# Designing a minibinder against an EthD family reductase

The target is an EthD family reductase from a Rhodospirillaceae bacterium.

Target sequence: MSENILVVLTNPVAGKEDEFNDWYSNIHIQEICQLSGFKSAQRFKLGDAQMGPGGAHGYLAIYEIDGDPAAALEALKAARPDLNMTDALDRDTTSVLTFGAITAKVTAS

Starting binder sequence: GPQQEQEAVRFIFSLFRALLRSGGKKSLVGAARKALQQLLKKASPAERRRIRRILRYMARNPRKRRIFRRVFN

A model of the two together, with the target as the first chain:
């Protein structure tokens, strides 16, 4: 099981949310999962229920990384010219971070 | 169902990535055309619609559009 993840927080360009979601869900996450070091992907939308004001991003993608995160990021950088990108992604607010697990997974039941 | 559709979608992306890495080698284009035709023949109407939408999106990328035209023609 992967102990490292790539966390990508994004916003659509105003007025282009449908195009953004169509591209991201049907194209982008699939292309990333073809790259060395990326095991899986799931997208999330910012929920209506929050503890306080919502965040600065309406959307989240979480990728499980298989192996060394630095190698996965290098594969992503190398593939970027070949990726299908969209003008519907607001690149100015895109945040890309890797995280490593520091605990075992804790389950409620 | 959804798992079979995901497998078909994954296959398409792996196929075009291999084509891009090869620079559109003729033997790979021929093999890709045959594989895609078989996939579309066996696909459900819903799967076929999703596959065609993916291909349309791929055609928006100039490098992939060149390969896409060779695979479908």
């Amino acid at each position: 099981m992967s102990e490292n993840i790539l966390v990508v927080l994004t916003n659509p360009v105003a007025g282009k949310e449908d195009e953004f979601n169509d591209w991201y869900s049907n194209i982008h996450i699939q292309e990333i999962c073809q790259l060395s070091g990326f095991k899986s992907a799931q997208r999330f939308k910012l929920g209506d229920a929050q503890m306080g004001p919502g965040g600065a991003h309406g959307y989240l993608a979480i990728y499980e990384i298989d192996g060394d995160p630095a190698a996965a990021l290098e594969a992503l950088k190398a593939a970027r010219p070949d990726l299908n990108m969209t003008d519907a992604l607001d690149r100015d607010t895109t945040s890309v971070l890797t995280f490593g697990a520091i605990t075992a997974k804790v389950t409620a039941s | 169902g959804p798992q079979q559709e995901q497998e078909a979608v994954r296959f398409i992306f792996s196929l075009f990535r291999a084509l891009l890495r090869s620079g559109g080698k003729k033997s790979l284009v021929g093999a890709a055309r045959k594989a895609l035709q078989q996939l579309l023949k066996k696909a459900s109407p819903a799967e076929r619609r999703r596959i065609r939408r993916i291909l349309r999106y791929m055609a928006r990328n100039p490098r992939k559009r060149r390969i896409f035209r060779r695979v479908f023609n």

All structures and effects described here are computational predictions and have not been measured by experiment.

## Design 1: Lys64Trp

Does Lys64Trp in the binder confer improved recognition of the target?

Prediction: No, recognition worsens. The substitution trades a flexible positive side chain in helix 4 for a large aromatic one. Neither version has a reliable placement on the target, so contacts cannot explain the decline. The starting binder remains the parent sequence, the best so far and the one on which the next design is built.

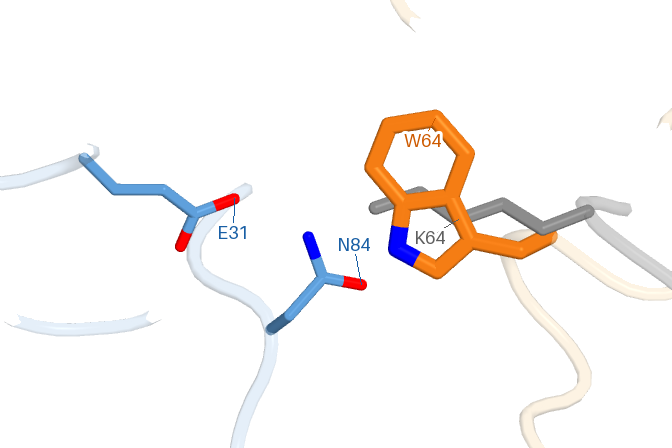
Lys64Trp near the target's Glu31 and Asn84, with the old side chain in gray, the new one in orange and target residues in blue. The close-ups each come from a single predicted structure, whose polar contacts are dashed; the description keeps to bonds found in a majority of the models.

## Design 2: Arg63Tyr

Is the Arg63Tyr variant better, worse, or the same as the parent sequence for binding the target?

Prediction: Worse. An aromatic ring replaces a positive charge in the binder loop before helix 4. The binder still finds no convincing way to dock, leaving the cause unclear, and the substitution is dropped.

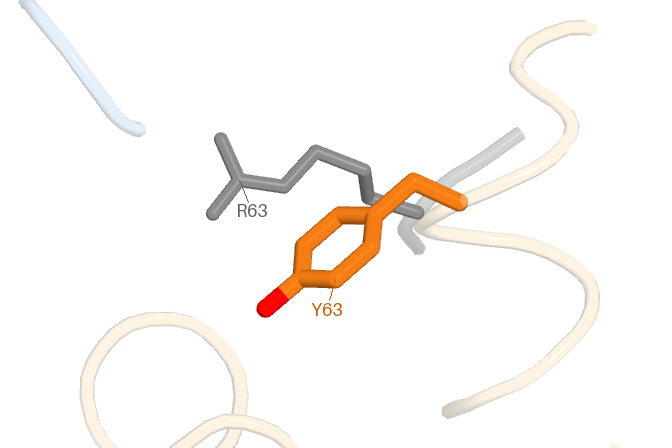
Arg63Tyr, with no target residue near enough to draw.

## Design 3: Phe13Leu

Does Phe13Leu weaken or strengthen the association of the binder with the target?

Prediction: It weakens it. Leucine keeps this helix 1 position hydrophobic but is smaller and has no ring. With the docking uncertain before and after, we cannot say whether that matters. Phe13 stays.

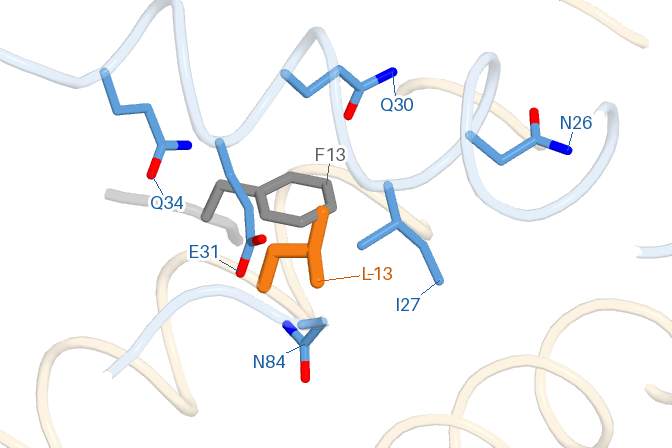
Phe13Leu beside target residues including Ile27, Gln30 and Glu31.

## Design 4: Arg50Phe

Would Arg50Phe make the binder better?

Prediction: Probably not; it looks worse. Helix 3 of the binder loses a charged hydrogen-bond donor and gains a nonpolar ring. There are still no trustworthy contacts to interpret, and Arg50 is retained.

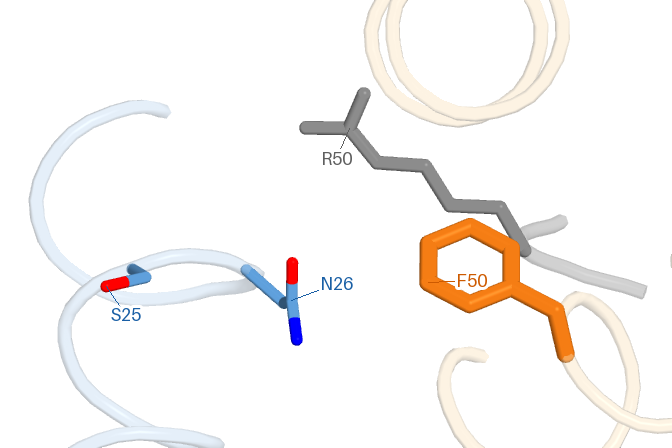
Arg50Phe near the target's Ser25 and Asn26.

## Design 5: Phe13Leu/Met58Tyr/Lys64Gln

Does Phe13Leu/Met58Tyr/Lys64Gln weaken binding?

Prediction: No, binding looks about the same. Phe13Leu is unfavorable alone, so the substitutions in helices 3 and 4 may offset it, although the placement remains too uncertain to show how. The parent sequence is unchanged.

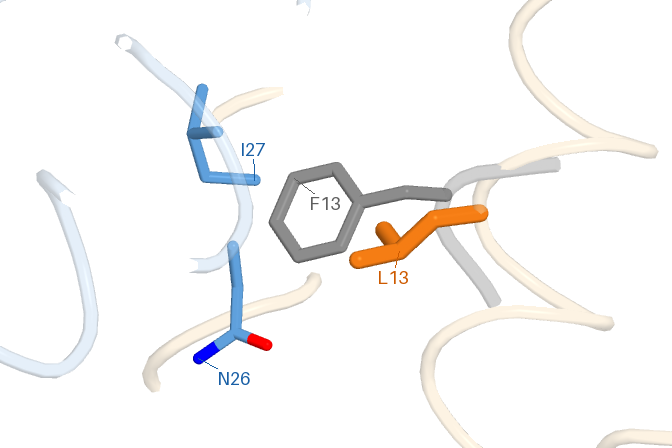
Phe13Leu near the target's Asn26 and Ile27.

## Design 6: Phe13Trp/Tyr57Glu/Met58Asn

Does the Phe13Trp/Tyr57Glu/Met58Asn variant bind the target more tightly than the parent sequence does?

Prediction: No, less tightly. The ring in helix 1 grows, while two largely hydrophobic side chains in helix 3 become acidic or polar. No dependable complex emerges, the effects cannot be separated, and none of the three is kept.

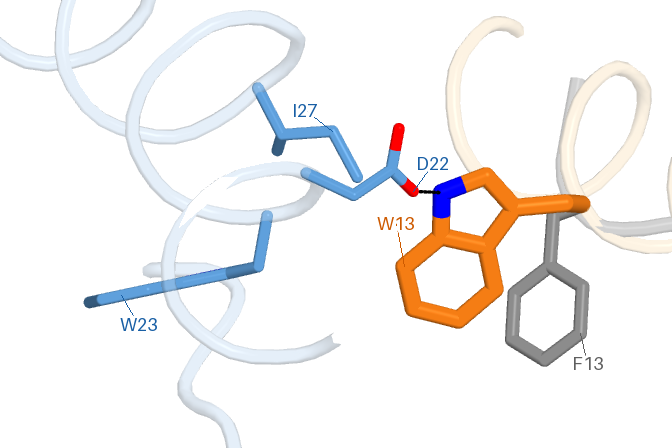
Phe13Trp near the target's Asp22, Trp23 and Ile27.

## Design 7: Arg10Gln

Does Arg10Gln confer improved recognition of the target?

Prediction: Yes, recognition improves greatly. The binder now settles into a well-defined position. Gln10, in helix 1, hydrogen-bonds to the side chain and backbone of the target's Gln30, and makes both side-chain and backbone hydrogen bonds with the target's Gln34.

A glutamine amide can donate and accept hydrogen bonds, whereas arginine's side chain only donates. The shorter, neutral residue plausibly fits this glutamine-rich patch better. This design becomes the parent sequence.

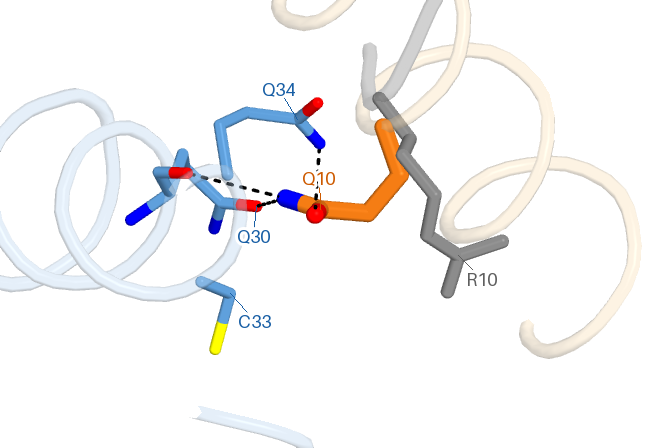
Arg10Gln with the target's Gln30, Cys33 and Gln34.

## Design 8: Pro62Arg

Is the Pro62Arg variant better, worse, or the same as the parent sequence for binding the target?

Prediction: Much worse. The binder's Pro62 has no persistent contact with the target, yet replacing it leaves the docking uncertain again. Proline restricts the backbone, so it may help by shaping the loop between helices 3 and 4. It stays.

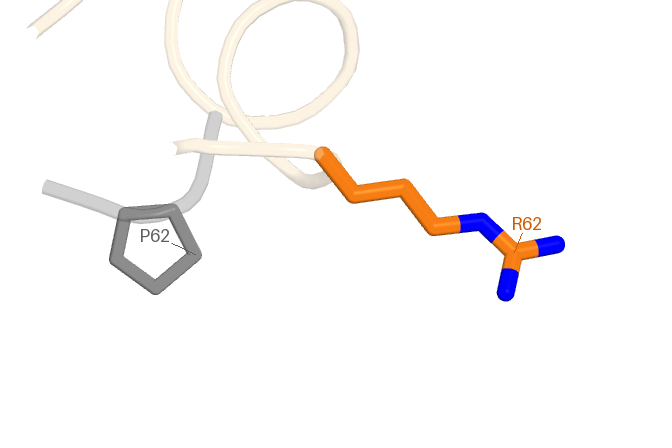
Pro62Arg, with no target residue within drawing distance.

## Design 9: Phe13Trp

Does Phe13Trp weaken or strengthen the association of the binder with the target?

Prediction: It weakens it sharply. The binder's Phe13 rests against the target's Ile27, Gln30, Glu31 and Gln34, and with tryptophan there the complex is no longer well defined. The larger ring may not fit with its present neighbors in this arrangement. The parent sequence stands.

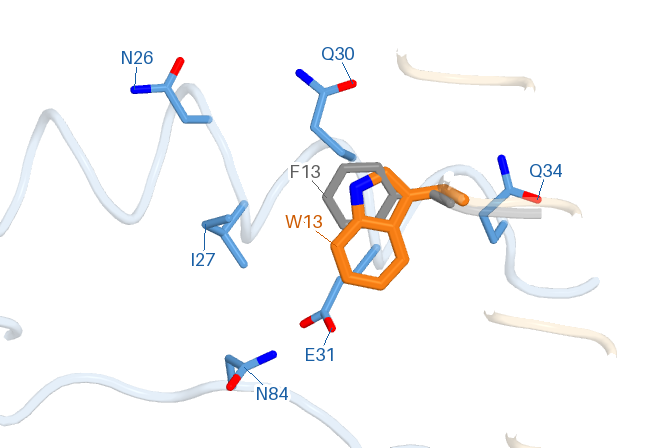
Phe13Trp among target residues including Ile27, Gln30, Glu31 and Gln34.

## Design 10: Phe13Trp/Ser14Asn/Lys64Trp

Would Phe13Trp/Ser14Asn/Lys64Trp make the binder better?

Prediction: Probably, yes. The binder shifts on the target. Trp13 lies against the target's Ile27, Gln30 and Glu31 and hydrogen-bonds to the backbone of Asn26, which phenylalanine's ring cannot do. Ser14 only grazes the target's Gln34, and Asn14 has no lasting contact. Lys64 gives up a salt bridge to Glu31, a hydrogen bond to the Asp82 backbone and packing against Asn84, while Trp64 just brushes Glu31 and Gln34.

Elsewhere, the binder's Arg17 gains hydrogen bonds to the target's Gln30, and Arg50 gains one to Asn26. The binder's Gln6 and Val9 lose interactions with Gln30, and Gln10 loses its backbone bond to Gln34.

Each tryptophan is unfavorable when tried alone earlier, so the shift may be what accommodates them. No single substitution can take the credit, and all three enter the parent sequence.

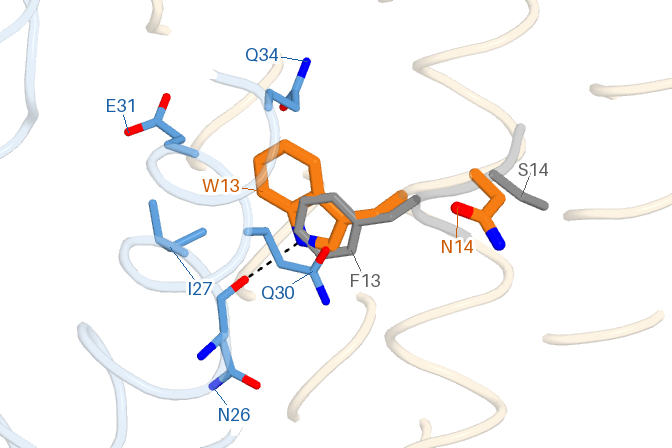
Phe13Trp and Ser14Asn with the target's Asn26, Ile27, Gln30, Glu31 and Gln34.

## Design 11: Arg53Lys

Does Arg53Lys weaken binding?

Prediction: Yes, it does. In helix 3, lysine preserves arginine's salt bridge and packing with the target's Asp22 but no longer lies against Asn26. Charge alone seems insufficient here, perhaps because arginine's broad, flat tip covers more of the target. Arg53 stays.

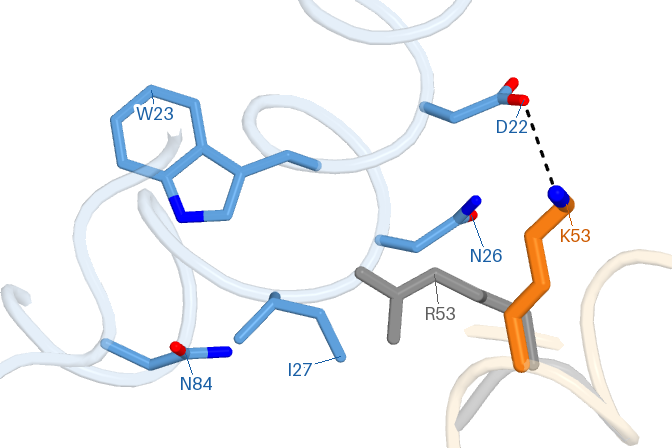
Arg53Lys near target residues including Asp22, Asn26 and Ile27.

## Design 12: Pro62Arg

Does Pro62Arg, now in the updated parent sequence, make the binder hold the target more tightly?

Prediction: No, far less tightly. Arg62 forms a salt bridge to the target's Asp82, where proline has no regular partner, but the binder's Arg53 loses its packing against Asn26. A second large decline fits the idea that the loop's shape is worth more than an added charge pair. Pro62 is retained.

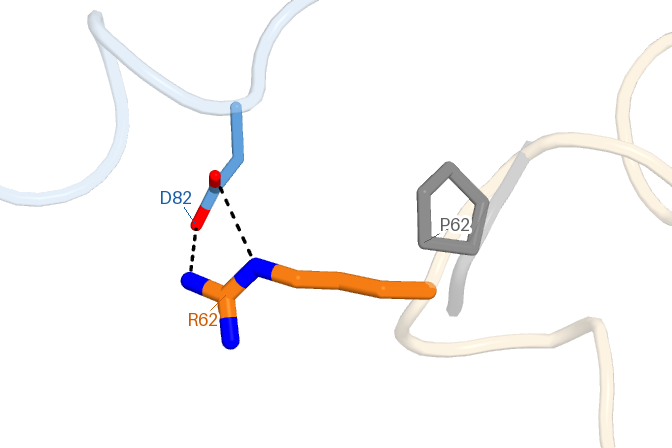
Pro62Arg beside the target's Asp82.

## Design 13: Gln6Leu/Arg17Pro/Arg53Met

Does Gln6Leu/Arg17Pro/Arg53Met confer improved recognition of the target?

Prediction: No, recognition worsens. Leu6, like Gln6, only skims the target's Gln30. Pro17 rests against Gln34 in place of arginine's hydrogen bonds to Gln30. Met53 keeps the packing with Asp22 and Asn26 but cannot form the salt bridge.

The binder's Val9 gains packing against Gln30, and Asn61 and Trp64 gain hydrogen bonds to the Asp82 backbone and Glu31, respectively. The lost charge pair, or a proline straining helix 1, may outweigh these gains. The set is discarded.

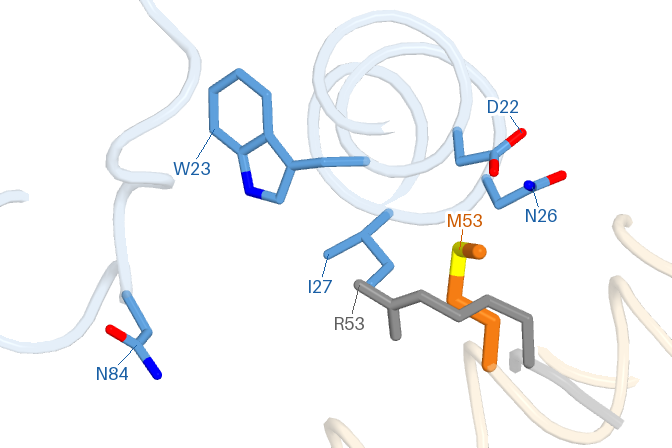
Arg53Met near target residues including Asp22, Asn26 and Ile27.

## Design 14: Arg49His/Arg50Asp/Arg53Lys

Is the Arg49His/Arg50Asp/Arg53Lys variant better, worse, or the same as the parent sequence for binding the target?

Prediction: Much worse. His49 makes a hydrogen bond to the target's Asp22 where arginine makes a salt bridge. Asp50 keeps the contacts with Asn26 but brings a negative charge close to Asp22, and Lys53 again loses touch with Asn26. The binder's Val9 picks up packing with Asn26, while Trp13 loses it with Glu31.

Making this face of helix 3 less positive probably suits the acidic Asp22 poorly, though the blame cannot be divided. All three arginines stay.

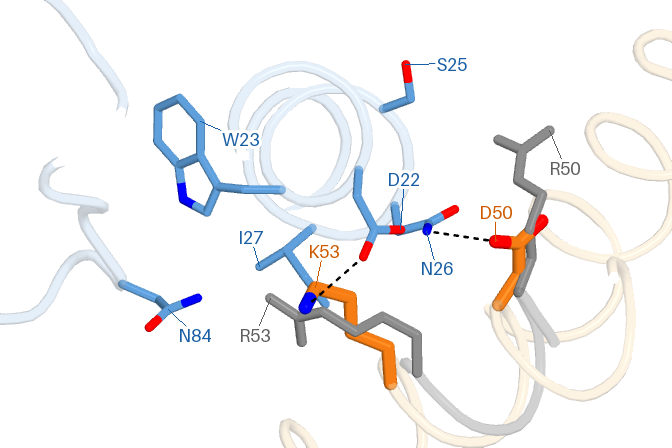
Arg53Lys and Arg50Asp near target residues including Asp22, Ser25 and Asn26.

## Design 15: Arg17Gly

Does Arg17Gly weaken or strengthen the association of the binder with the target?

Prediction: It strengthens it greatly. Arg17's hydrogen bonds to the target's Gln30 disappear, and Gly17 makes only a glancing contact with Gln34. However, the binder's Asn14 and Arg21 now hydrogen-bond to Gln34, and Val9 rests against Gln30. Gln10 loses a hydrogen bond to Gln30, while Arg50 and Arg53 lose packing with Asn26 and Asp22, respectively.

Glycine usually destabilizes helices, but removing the side chain may let helix 1 sit more snugly along the target. This design becomes the parent sequence.

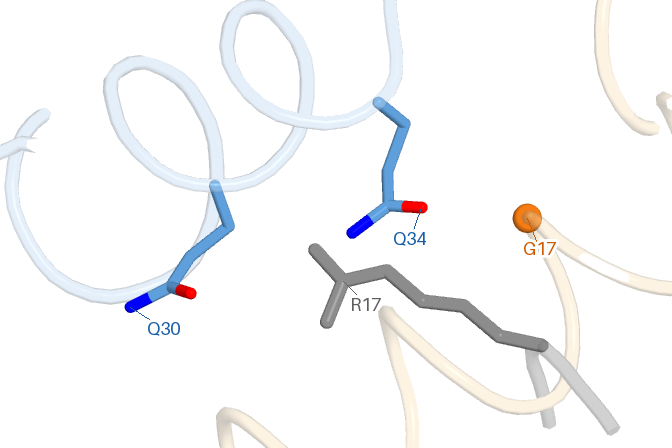
Arg17Gly with the target's Gln30 and Gln34.

## Design 16: Ile54Phe

Would Ile54Phe make the binder better?

Prediction: Probably not; it looks far worse. Ile54, in helix 3, lightly touches the target's Asn26 and Ile27, and with phenylalanine the binder has no reliable placement. The ring may crowd the interface or the binder's own helices. Ile54 stays.

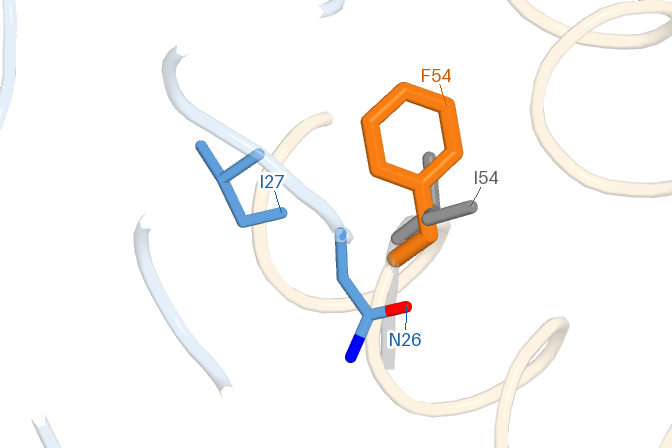
Ile54Phe near the target's Asn26 and Ile27.

## Design 17: Trp13Asn/Arg50Leu/Arg53Ala

Does Trp13Asn/Arg50Leu/Arg53Ala weaken binding?

Prediction: Yes, severely. The substitutions remove Trp13's broad packing and its bond to the target's Asn26 backbone, Arg50's hydrogen bond to Asn26, and Arg53's salt bridge to Asp22 and contact with Ile27. Losing these together probably explains why no convincing complex remains. None is carried forward.

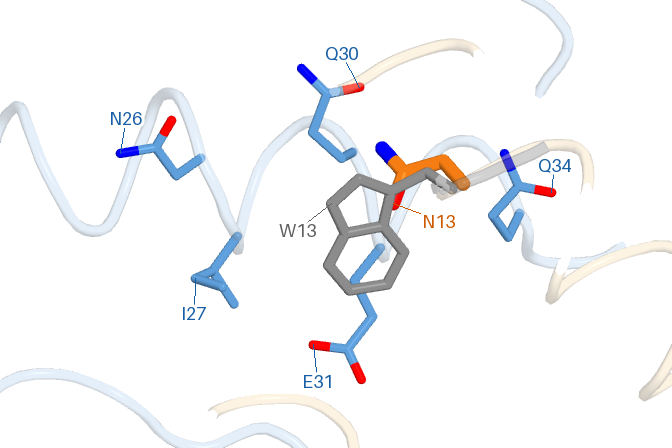
Trp13Asn among target residues including Asn26, Ile27, Gln30 and Glu31.

## Design 18: Val9Ile/Gly17Ala/Arg63Leu

Does the Val9Ile/Gly17Ala/Arg63Leu variant bind the target more tightly than the parent sequence does?

Prediction: No, far less tightly. Ile9 meets the target's Gln30 as valine does, and Ala17 presses against Gln34. Leu63 rests on Asp82, replacing arginine's light contacts with Glu31, Leu35, Ala79 and Asp82. The binder's Arg21 loses its hydrogen bond to Gln34, and Trp64 loses its packing there.

Even a methyl group at position 17 may displace Gln34's partners, but removing a positive charge near two acidic residues could also contribute. The parent sequence stands.

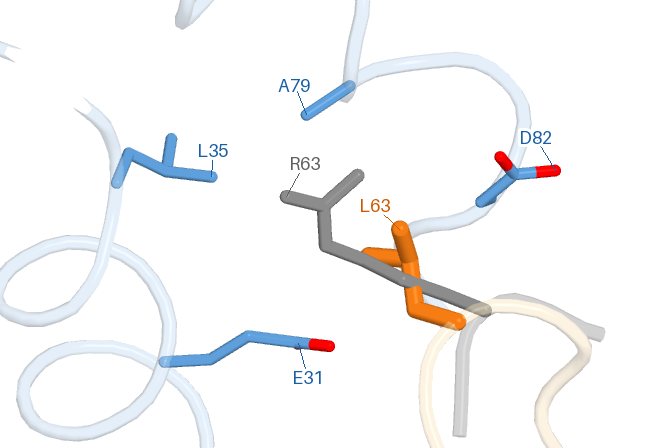
Arg63Leu with the target's Glu31, Leu35, Ala79 and Asp82.

## Design 19: Val9Tyr/Trp13Arg/Arg50Gln

Does Val9Tyr/Trp13Arg/Arg50Gln confer improved recognition of the target?

Prediction: No, recognition worsens markedly. A bulky ring replaces the valine against the target's Gln30, a flexible charge replaces the tryptophan over Ile27, and the arginine bonded to Asn26 becomes shorter and neutral. The docking turns uncertain, and any of the three could be responsible. None is kept.

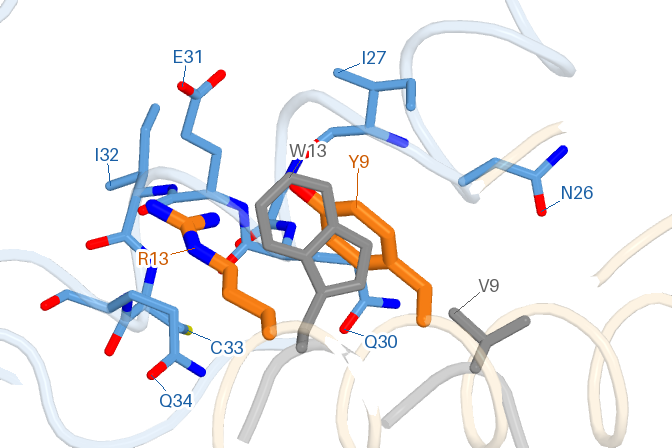
Trp13Arg and Val9Tyr near target residues including Asn26, Ile27, Gln30 and Glu31.

## What this target wants from a binder

The best overall is design 15, which carries Arg10Gln/Phe13Trp/Ser14Asn/Arg17Gly/Lys64Trp. It has a well-defined modelled interface and is predicted to bind far better than the starting binder.

Final binder sequence: GPQQEQEAVQFIWNLFGALLRSGGKKSLVGAARKALQQLLKKASPAERRRIRRILRYMARNPRWRRIFRRVFN

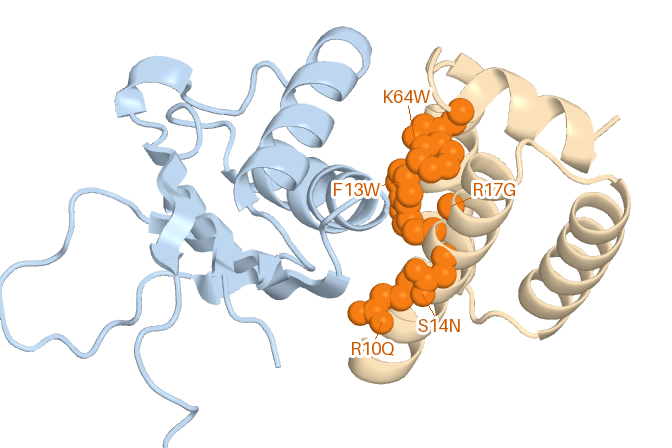
The final complex, with the target in pale blue, the binder in pale orange and side chains that differ from the start as orange spheres.

The predictions favor aromatic residues that both pack and hydrogen-bond around the target's Ile27 and Glu31. The binder's Trp13 covers Ile27, Gln30 and Glu31 and bonds to the Asn26 backbone. Tyr57 lies against Ile27, Glu31 and Asn84, bonding to Glu31 and the Asn84 backbone. Trp64 bonds to Glu31 and rests against it and Gln34. The tryptophans are favored only as part of a set with Asn14.

Along the target's Gln30 and Gln34, the predictions favor a compact Val9, glycine at binder position 17, and hydrogen bonds from Asn14 and Arg21. Glutamine is preferred to arginine at position 10, although it is not a main contact in the final model. Helix 3 does best with arginines, Arg53 pairing with the target's Asp22 and Arg50 bonding to Asn26. In the loop, Asn61 bonds to the target's Asp82 backbone, and Pro62 appears to support the shape.

The predictions disfavor negative charge near the target's Asp22, lysine at binder position 53, a bulky ring at 54 and arginine at 62. Designs that replace Trp13 or Gly17 also fare poorly, though each of those carries other substitutions too.